# Substitutions in a minibinder directed at phage T7 gp13

The surface covered by the binder lay on the probable scaffold protein gp13 of Escherichia phage T7. It comprised a hydrophobic patch of leucine, tyrosine and phenylalanine, bordered by polar and charged side chains. The 86-residue minibinder met it with helices 3 and 4 and the loop between them.

Target sequence: MMTIRPTKSTDFEVFTPAHHDILEAKAAGIEPSFPDASECVTLSLYGFPLAIGGNCGDQCWFVTSDQVWRLSGKAKRKFRKLIMEYRDKMLEKYDTLWNYVWVGNTSHIRFLKTIGAVFHEEYTRDGQFQLFTITKGG

Starting binder sequence: MRRVLEASLDDDGRRVRSLLEILADLDDDPANIEVTVSSSDAPPSVLASLLEQLVGAILAQADEDEAARERIVQVLAAAIAELRRQ

Backbone model:
């Protein structure tokens, strides 16, 4: 069963980020790390973490597992549906969700567009990170 | 009845495919499964990678027998976590 749940600390022990998400952290000049589990949610299949994410207010973030590419088309559609449900929950609290995404993370950018992200080319950080926003009514 | 799952690696990695075929057909209660990971040559990080590949193969079959596959994935995740602590 695929579901979104509060993150357990054991999720961090078995989670391996997708390659593009690792490259994004390197492009940002940071070591990949997660906040405390109490600040995160996990999208899981069979209890195994496929994505870990959260919010800092209206700034949303998530990292995908390197296992996601192995999912069937049906499972990938369910994955997207669960992310959209989480998005809708956050949009009940905030008028606009936002973040920056590394321009090289093309799969992440394509995914974000399918869930209603609008990219603002005039707003880049360090020449490599593109601002996106998600709003109600999208 | 307790079932012990073993993951092993020969010099060229051929055993991993055989193990995947065996584990894909398991229908055991997770409480009766104990995973033992051993190899004459492979470090714990390589063994963890092999178990991650097995998890991936099981996740790719996520259509039917979900309860059985969920039990197996949970056992494998525990083994991966243990190998990574080494």
């Amino acid at each position: 069963m695929m579901t979104i749940r509060p993150t357990k600390s054991t999720d961090f022990e078995v989670f391996t980020p997708a390659h593009h998400d690792i490259l994004e952290a390197k492009a940002a000049g940071i070591e990949p790390s997660f906040p405390d589990a109490s600040e995160c949610v996990t999208l899981s299949l069979y209890g195994f973490p496929l994505a870990i994410g959260g919010n800092c207010g209206d700034q949303c973030w998530f990292v995908t597992s390197d296992q996601v590419w192995r999912l069937s088309g049906k499972a990938k559609r369910k994955f997207r549906k669960l992310i959209m449900e989480y998005r809708d929950k956050m949009l009940e609290k905030y008028d606009t969700l936002w973040n920056y995404v590394w321009v090289g993370n093309t799969s992440h950018i394509r995914f974000l567009k399918t869930i209603g992200a609008v990219f603002h080319e005039e707003y880049t950080r360090d020449g490599q990170f593109q601002l996106f926003t998600i709003t109600k009514g999208g | 009845m307790r079932r012990v799952l073993e993951a092993s690696l020969d010099d060229d990695g051929r055993r991993v495919r055989s193990l995947l075929e065996i584990l894909a057909d398991l229908d055991d209660d997770p409480a009766n499964i104990e995973v033992t990971v051993s190899s004459s040559d492979a470090p714990p990080s390589v063994l963890a990678s092999l178990l991650e590949q097995l998890v991936g193969a099981i996740l790719a079959q996520a259509d039917e027998d979900e309860a059985a596959r969920e039990r197996i994935v949970q056992v494998l995740a525990a083994a991966i976590a243990e190998l990574r602590r080494q």

All structures and binding outcomes here were predicted by computer, not measured. At each step, a script made substitutions in the baseline, the best design up to that point, and the variant was compared with it.

## Step 1. E66→N

Binder E66, in the loop before helix 4, hydrogen-bonded to the backbone of target M1 and rested against target Y46. Taken on its own, E66→N appeared to favor binding strongly in the prediction, and it entered the baseline.

N66 only grazed target Y46. Elsewhere, binder Q53 gained a backbone hydrogen bond with target R70, while binder L59 and R84 lost contacts with target Q67 and V14, respectively. These changes did not readily explain so large a gain. A shorter, neutral side chain may have suited a loop that already held three consecutive acidic residues.

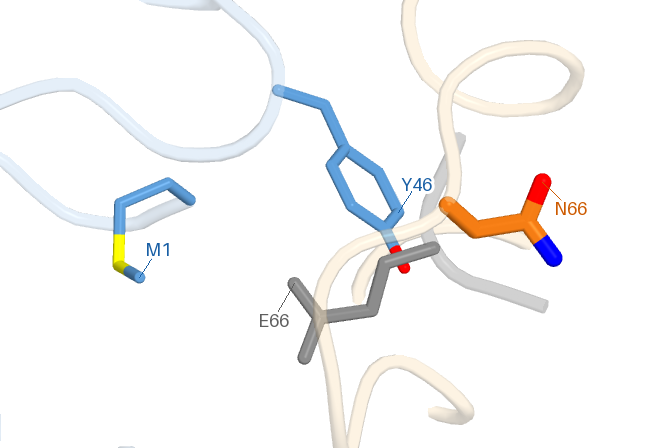
E66→N beside target M1 and Y46, with the old side chain in gray, the new one in orange and target residues in blue. Throughout, dashed lines are the polar contacts of just the one model drawn; the text follows the consensus of the predictions, so the two can differ.

## Step 2. N66→M + R85→S

Binder N66 lightly touched target Y46, and R85, on helix 4, formed a salt bridge with target E13. The predicted outcome was a large loss of affinity, and the pair was discarded.

M66 was as marginal a contact as N66, and S85 had no stable partner. Binder D63 gained contacts with target S72 and K74, but binder L59 left target Y46 and binder D65 lost its hydrogen bond to target M1. Removal of the salt bridge was a plausible cause, although neither substitution was tested alone.

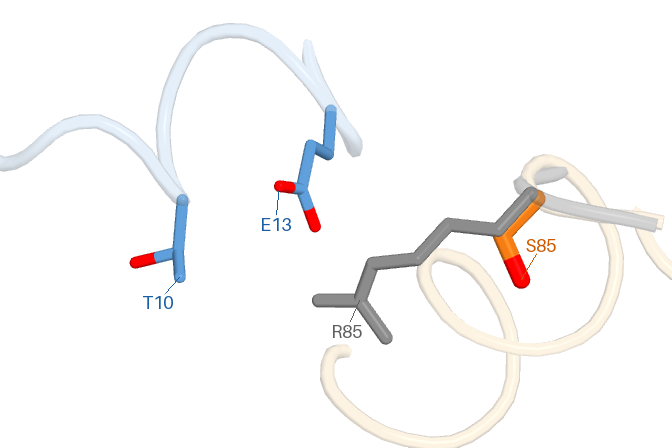
R85→S with target T10 and E13.

## Step 3. V35→I

Binder V35 sat in a loop and made no lasting contact with the target. When isoleucine was put in its place, predicted affinity held, and the baseline kept valine.

I35 also stayed clear of the target, although binder N66 settled closer to target Y46. One extra carbon away from the interface probably had little to act on.

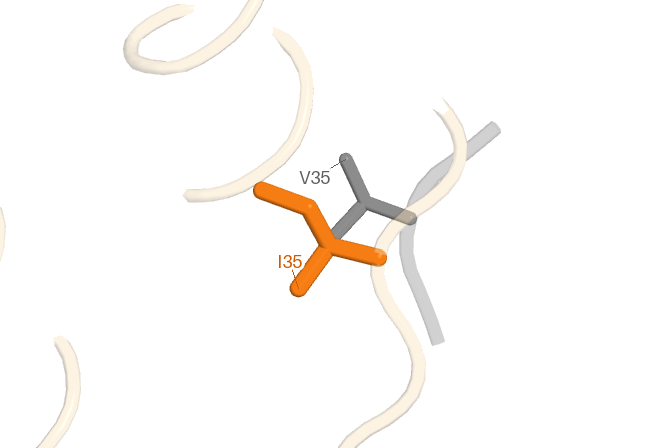
V35→I, with no target residue near enough to be drawn.

## Step 4. L59→F + E70→S

On helix 3, binder L59 lay against target L45, Y46 and F48, while E70, on helix 4, contacted target Y46. Taken together, the substitutions appeared neutral for modelled binding and were not retained.

F59 kept the leucine's partners, reached target L50, Q67 and L71, and made a main-chain hydrogen bond with target S72. S70 still met target Y46, and several backbone hydrogen bonds formed near F59 as the one from binder Q53 disappeared. The wider footprint may have added little, or its benefit may have been offset by E70→S.

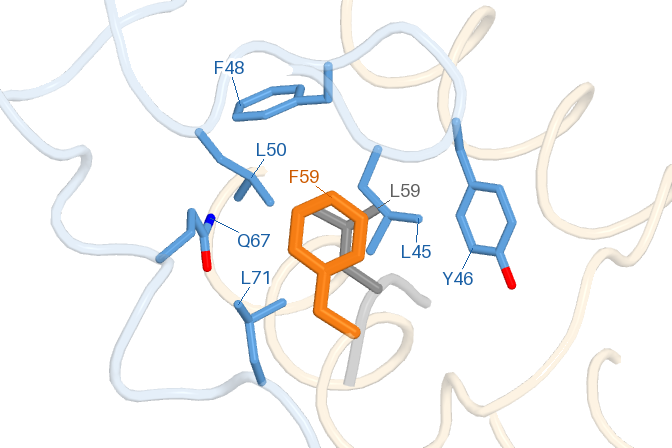
L59→F among target L45, Y46, F48, L50, Q67 and L71.

## Step 5. Q53→L + N66→Y

Binder Q53, on helix 3, shared a backbone hydrogen bond with target R70, and loop residue N66 brushed target Y46. The computed outcome was a loss of affinity, so the baseline stood.

L53 scarcely reached target R70, and Y66 found no steady partner. The loop's contacts shifted, with binder D65 releasing target M1 and binder E64 and E70 picking it up. Both designs with a larger replacement for N66 had fared worse, suggesting that bulk disturbed this loop, but each carried a second substitution.

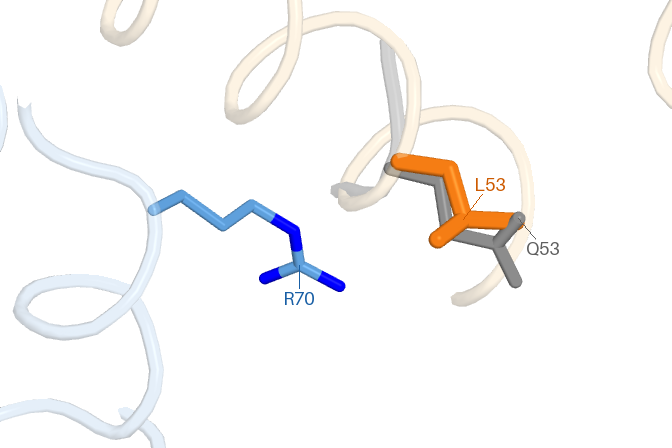
Q53→L beside target R70.

## Step 6. E52→H + E64→M

Binder E52, on helix 3, hydrogen-bonded to target T16 and had a backbone hydrogen bond with target Q67. In the loop, binder E64 had one with target Y46. With both replaced, expected affinity stayed about level, and neither change was kept.

H52 gave up the T16 bond but packed against target F48, D66 and Q67, hydrogen-bonding to the last two. M64 preserved the backbone bond. The ring's new contacts may merely have balanced the losses, which included that between binder L59 and target Y46.

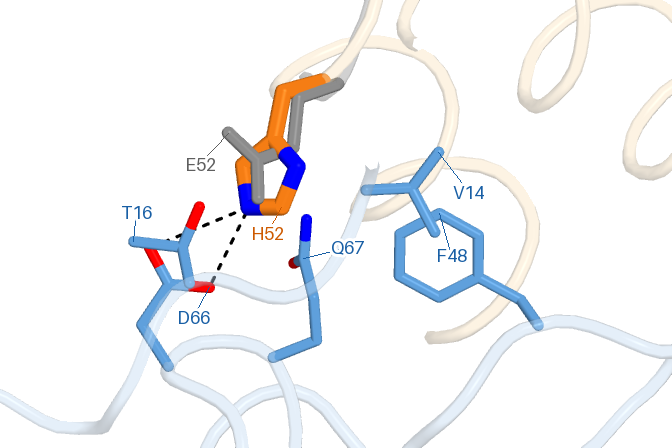
E52→H with target V14, T16, F48, D66 and Q67.

## Step 7. Q74→V

Binder Q74, on helix 4, made only glancing contact with target Y46. By itself, Q74→V appeared binding-neutral in the model and was not carried forward.

V74 was equally peripheral, which probably explained the result. The binder's loop exchanged some hydrogen bonds, and its E64 gained a salt bridge with target K78, without net benefit.

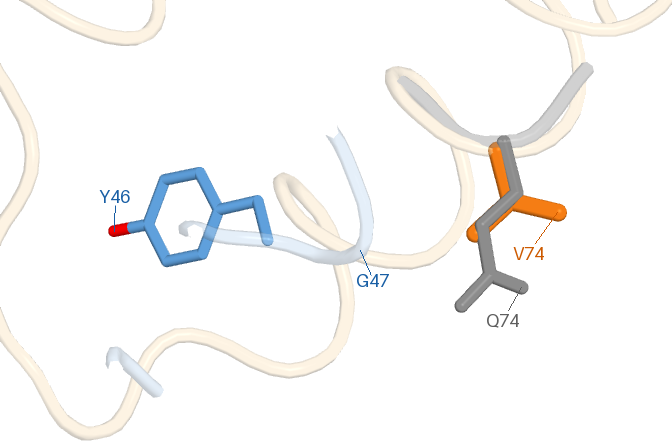
Q74→V near target Y46 and G47.

## Step 8. E52→L + E64→W

Binder E52 was hydrogen-bonded to target T16 and Q67, and binder E64 to target Y46. The prediction for this pair was essentially no change in affinity, leaving the baseline as it was.

L52 traded the T16 bond for packing against target F48, and both positions kept their backbone bonds. Hydrophobic contact may have compensated for the lost polar one, or the two substitutions may have had opposing effects.

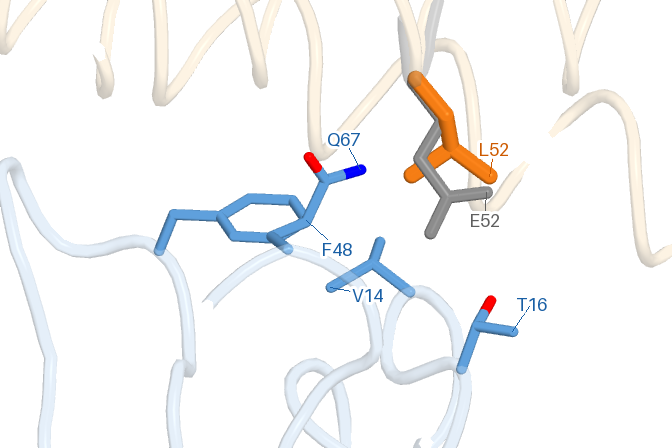
E52→L with target V14, T16, F48 and Q67.

## Step 9. A57→Q + R69→L

Binder A57, on helix 3, just reached target R70, while R69, on helix 4, leaned on target Y46. When the pair was introduced, predicted affinity rose slightly, and both substitutions joined the baseline.

Q57 remained at the fringe, L69 still packed against target Y46, and binder Q53 lost its bond with target R70. Leucine may have offered the aromatic ring a better nonpolar partner, but no new contact accounted for the small gain, and it could not be assigned to either substitution.

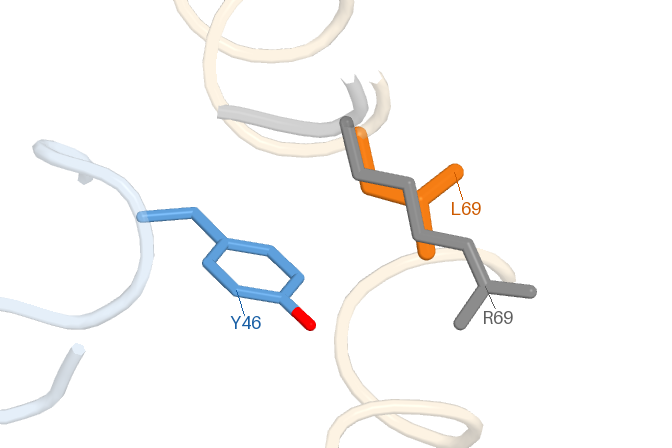
R69→L beside target Y46.

## Step 10. E52→Q + Q53→G

In this baseline, binder E52 retained its bonds with target T16 and Q67 but lay near the similarly charged target D66. Binder Q53 grazed target R70. In combination, the substitutions appeared to leave computed binding about the same, and they were dropped.

Q52 kept both hydrogen bonds without the charge, G53 stayed marginal, and binder A62 lost contact with target L45. Either the repulsion was minor, or its relief was cancelled by placing flexible glycine in a helix.

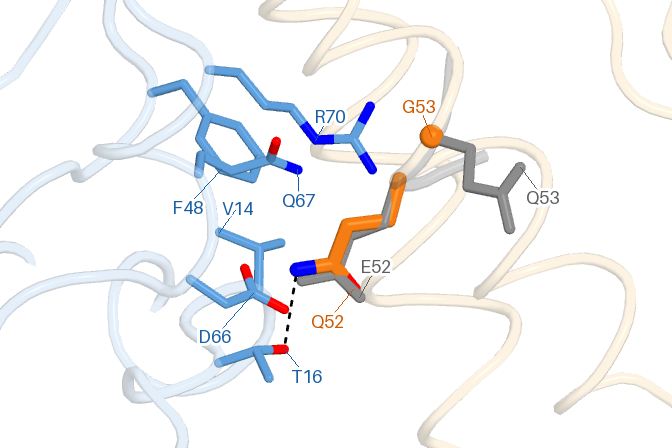
E52→Q + Q53→G with target V14, T16, F48, D66, Q67 and R70.

## Step 11. E64→W

Binder E64 engaged the target through a backbone hydrogen bond with Y46. For this single substitution, the predicted result was a loss of affinity, and glutamate was retained.

W64 kept that bond and added nothing, so the contacts did not explain the decline. A large, exposed aromatic group may have suited the loop poorly. If so, that cost was masked in step 8, perhaps by L52 or the earlier baseline.

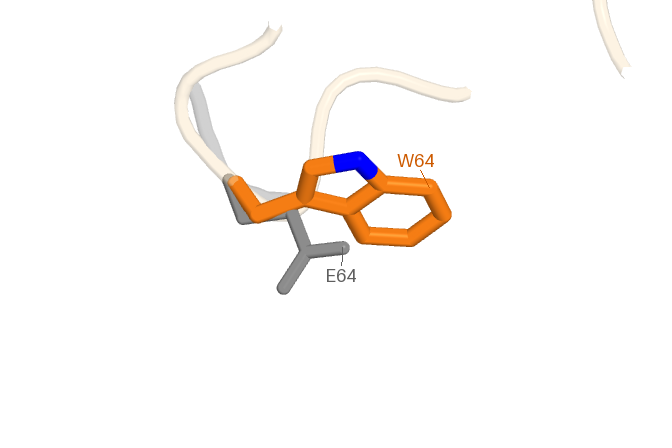
E64→W, with no target residue close enough to be shown.

## Step 12. L69→A

Binder L69 rested on target Y46. When it was trimmed to alanine, modelled affinity held, and leucine stayed in the baseline.

A69 still contacted the ring, although binder A62 drew away from target L45 and binder E52 from target D66. Side-chain size seemed to matter little here, which weakened the case for leucine packing as the source of the gain in step 9.

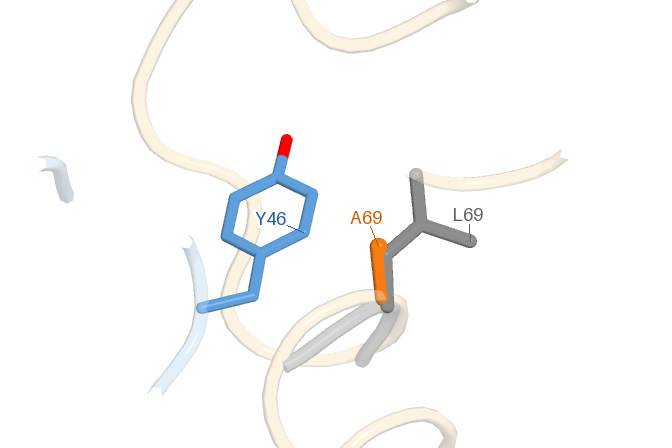
L69→A beside target Y46.

## Step 13. D28→G + E52→Y

Binder D28, on helix 2, had no stable target contact, and binder E52 bonded to target T16 and Q67 beside the acidic target D66. Taken as a pair, the substitutions appeared to favor predicted binding, and both were adopted.

G28 remained off the interface. Y52 packed against target T16, F48, D66 and Q67, kept the backbone bond, and hydrogen-bonded to target S65 and D66. An uncharged ring bearing a hydroxyl plausibly suited this partly polar site, and histidine, leucine and glutamine had not bonded to S65. Tyrosine was thus the likelier contributor, though its effect was not isolated.

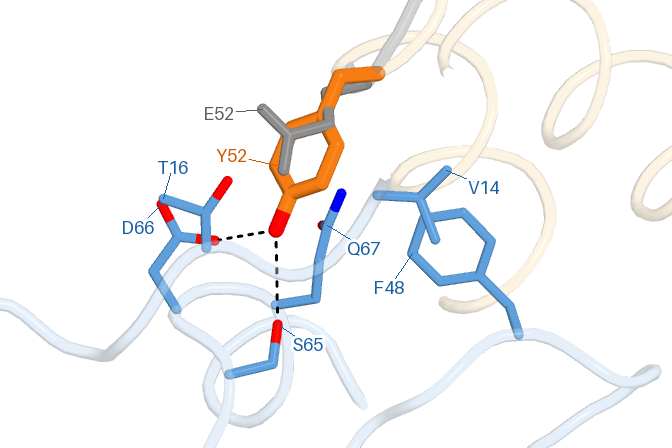
E52→Y among target V14, T16, F48, S65, D66 and Q67.

## Step 14. Y52→L + A60→L

Binder Y52 contacted target T16, F48, S65, D66 and Q67, and A60, further along helix 3, sat against target R70. The computed outcome was a large loss of affinity, and the variant was rejected.

L52 retained only the packing with target F48 and the backbone bond with target Q67. L60 merely skimmed target R70, L71 and S72, and binder L59 lost target Y46 and F48. Losing the tyrosine's contacts probably contributed, and added bulk at position 60 may have lifted the helix from the hydrophobic patch.

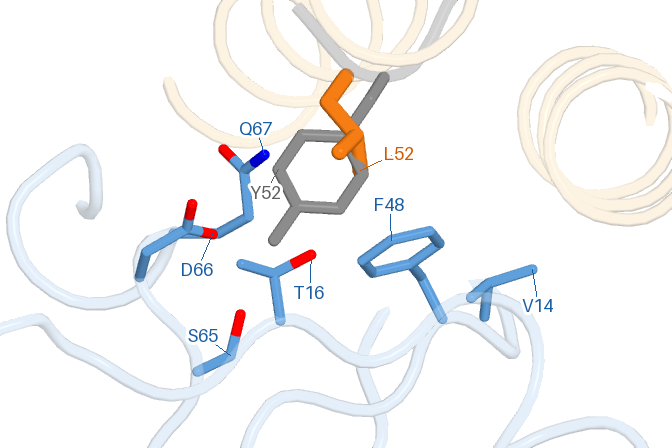
Y52→L among target V14, T16, F48, S65, D66 and Q67.

## Final design and target preferences

The best design came from step 13 and carried D28→G + E52→Y + A57→Q + E66→N + R69→L. It was predicted to bind far better than the starting design, with moderate confidence in the modelled interface.

Final binder sequence: MRRVLEASLDDDGRRVRSLLEILADLDGDPANIEVTVSSSDAPPSVLASLLYQLVGQILAQADEDNAALERIVQVLAAAIAELRRQ

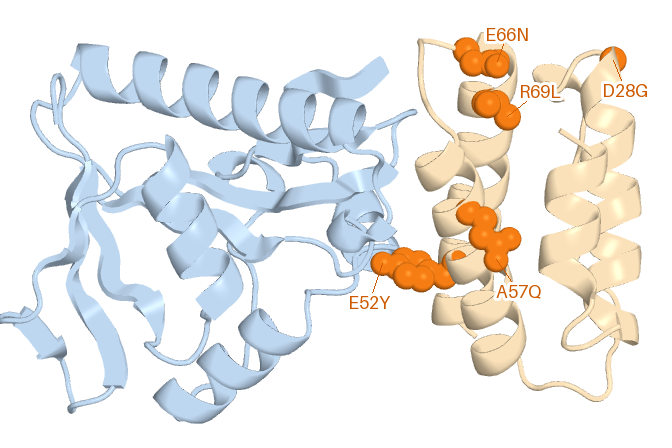
The whole final complex, with the target in pale blue, the binder in pale orange and side chains that differ from the start as orange spheres.

The predictions favored a binder that covered target L45, Y46 and F48 with nonpolar side chains, here V55, I58, L59, A62, L69, V73 and A77, most of which were never varied. Beside that patch, they favored tyrosine at binder position 52, combining ring packing with hydrogen bonds. The clearest single preference was for small, neutral asparagine over glutamate at binder position 66, in a loop that hydrogen-bonded to target M1, Y46 and K74. On helix 4, binder I80 covered target V14, while binder A81, R84 and R85 engaged target E13, where a positive partner appeared worth keeping.

The predictions disfavored tryptophan at binder position 64 when introduced alone. On the weaker evidence of paired substitutions, they also disfavored bulk at binder positions 60 and 66 and removal of Y52 or R85. A larger contact area, as with binder F59, did not necessarily raise predicted affinity.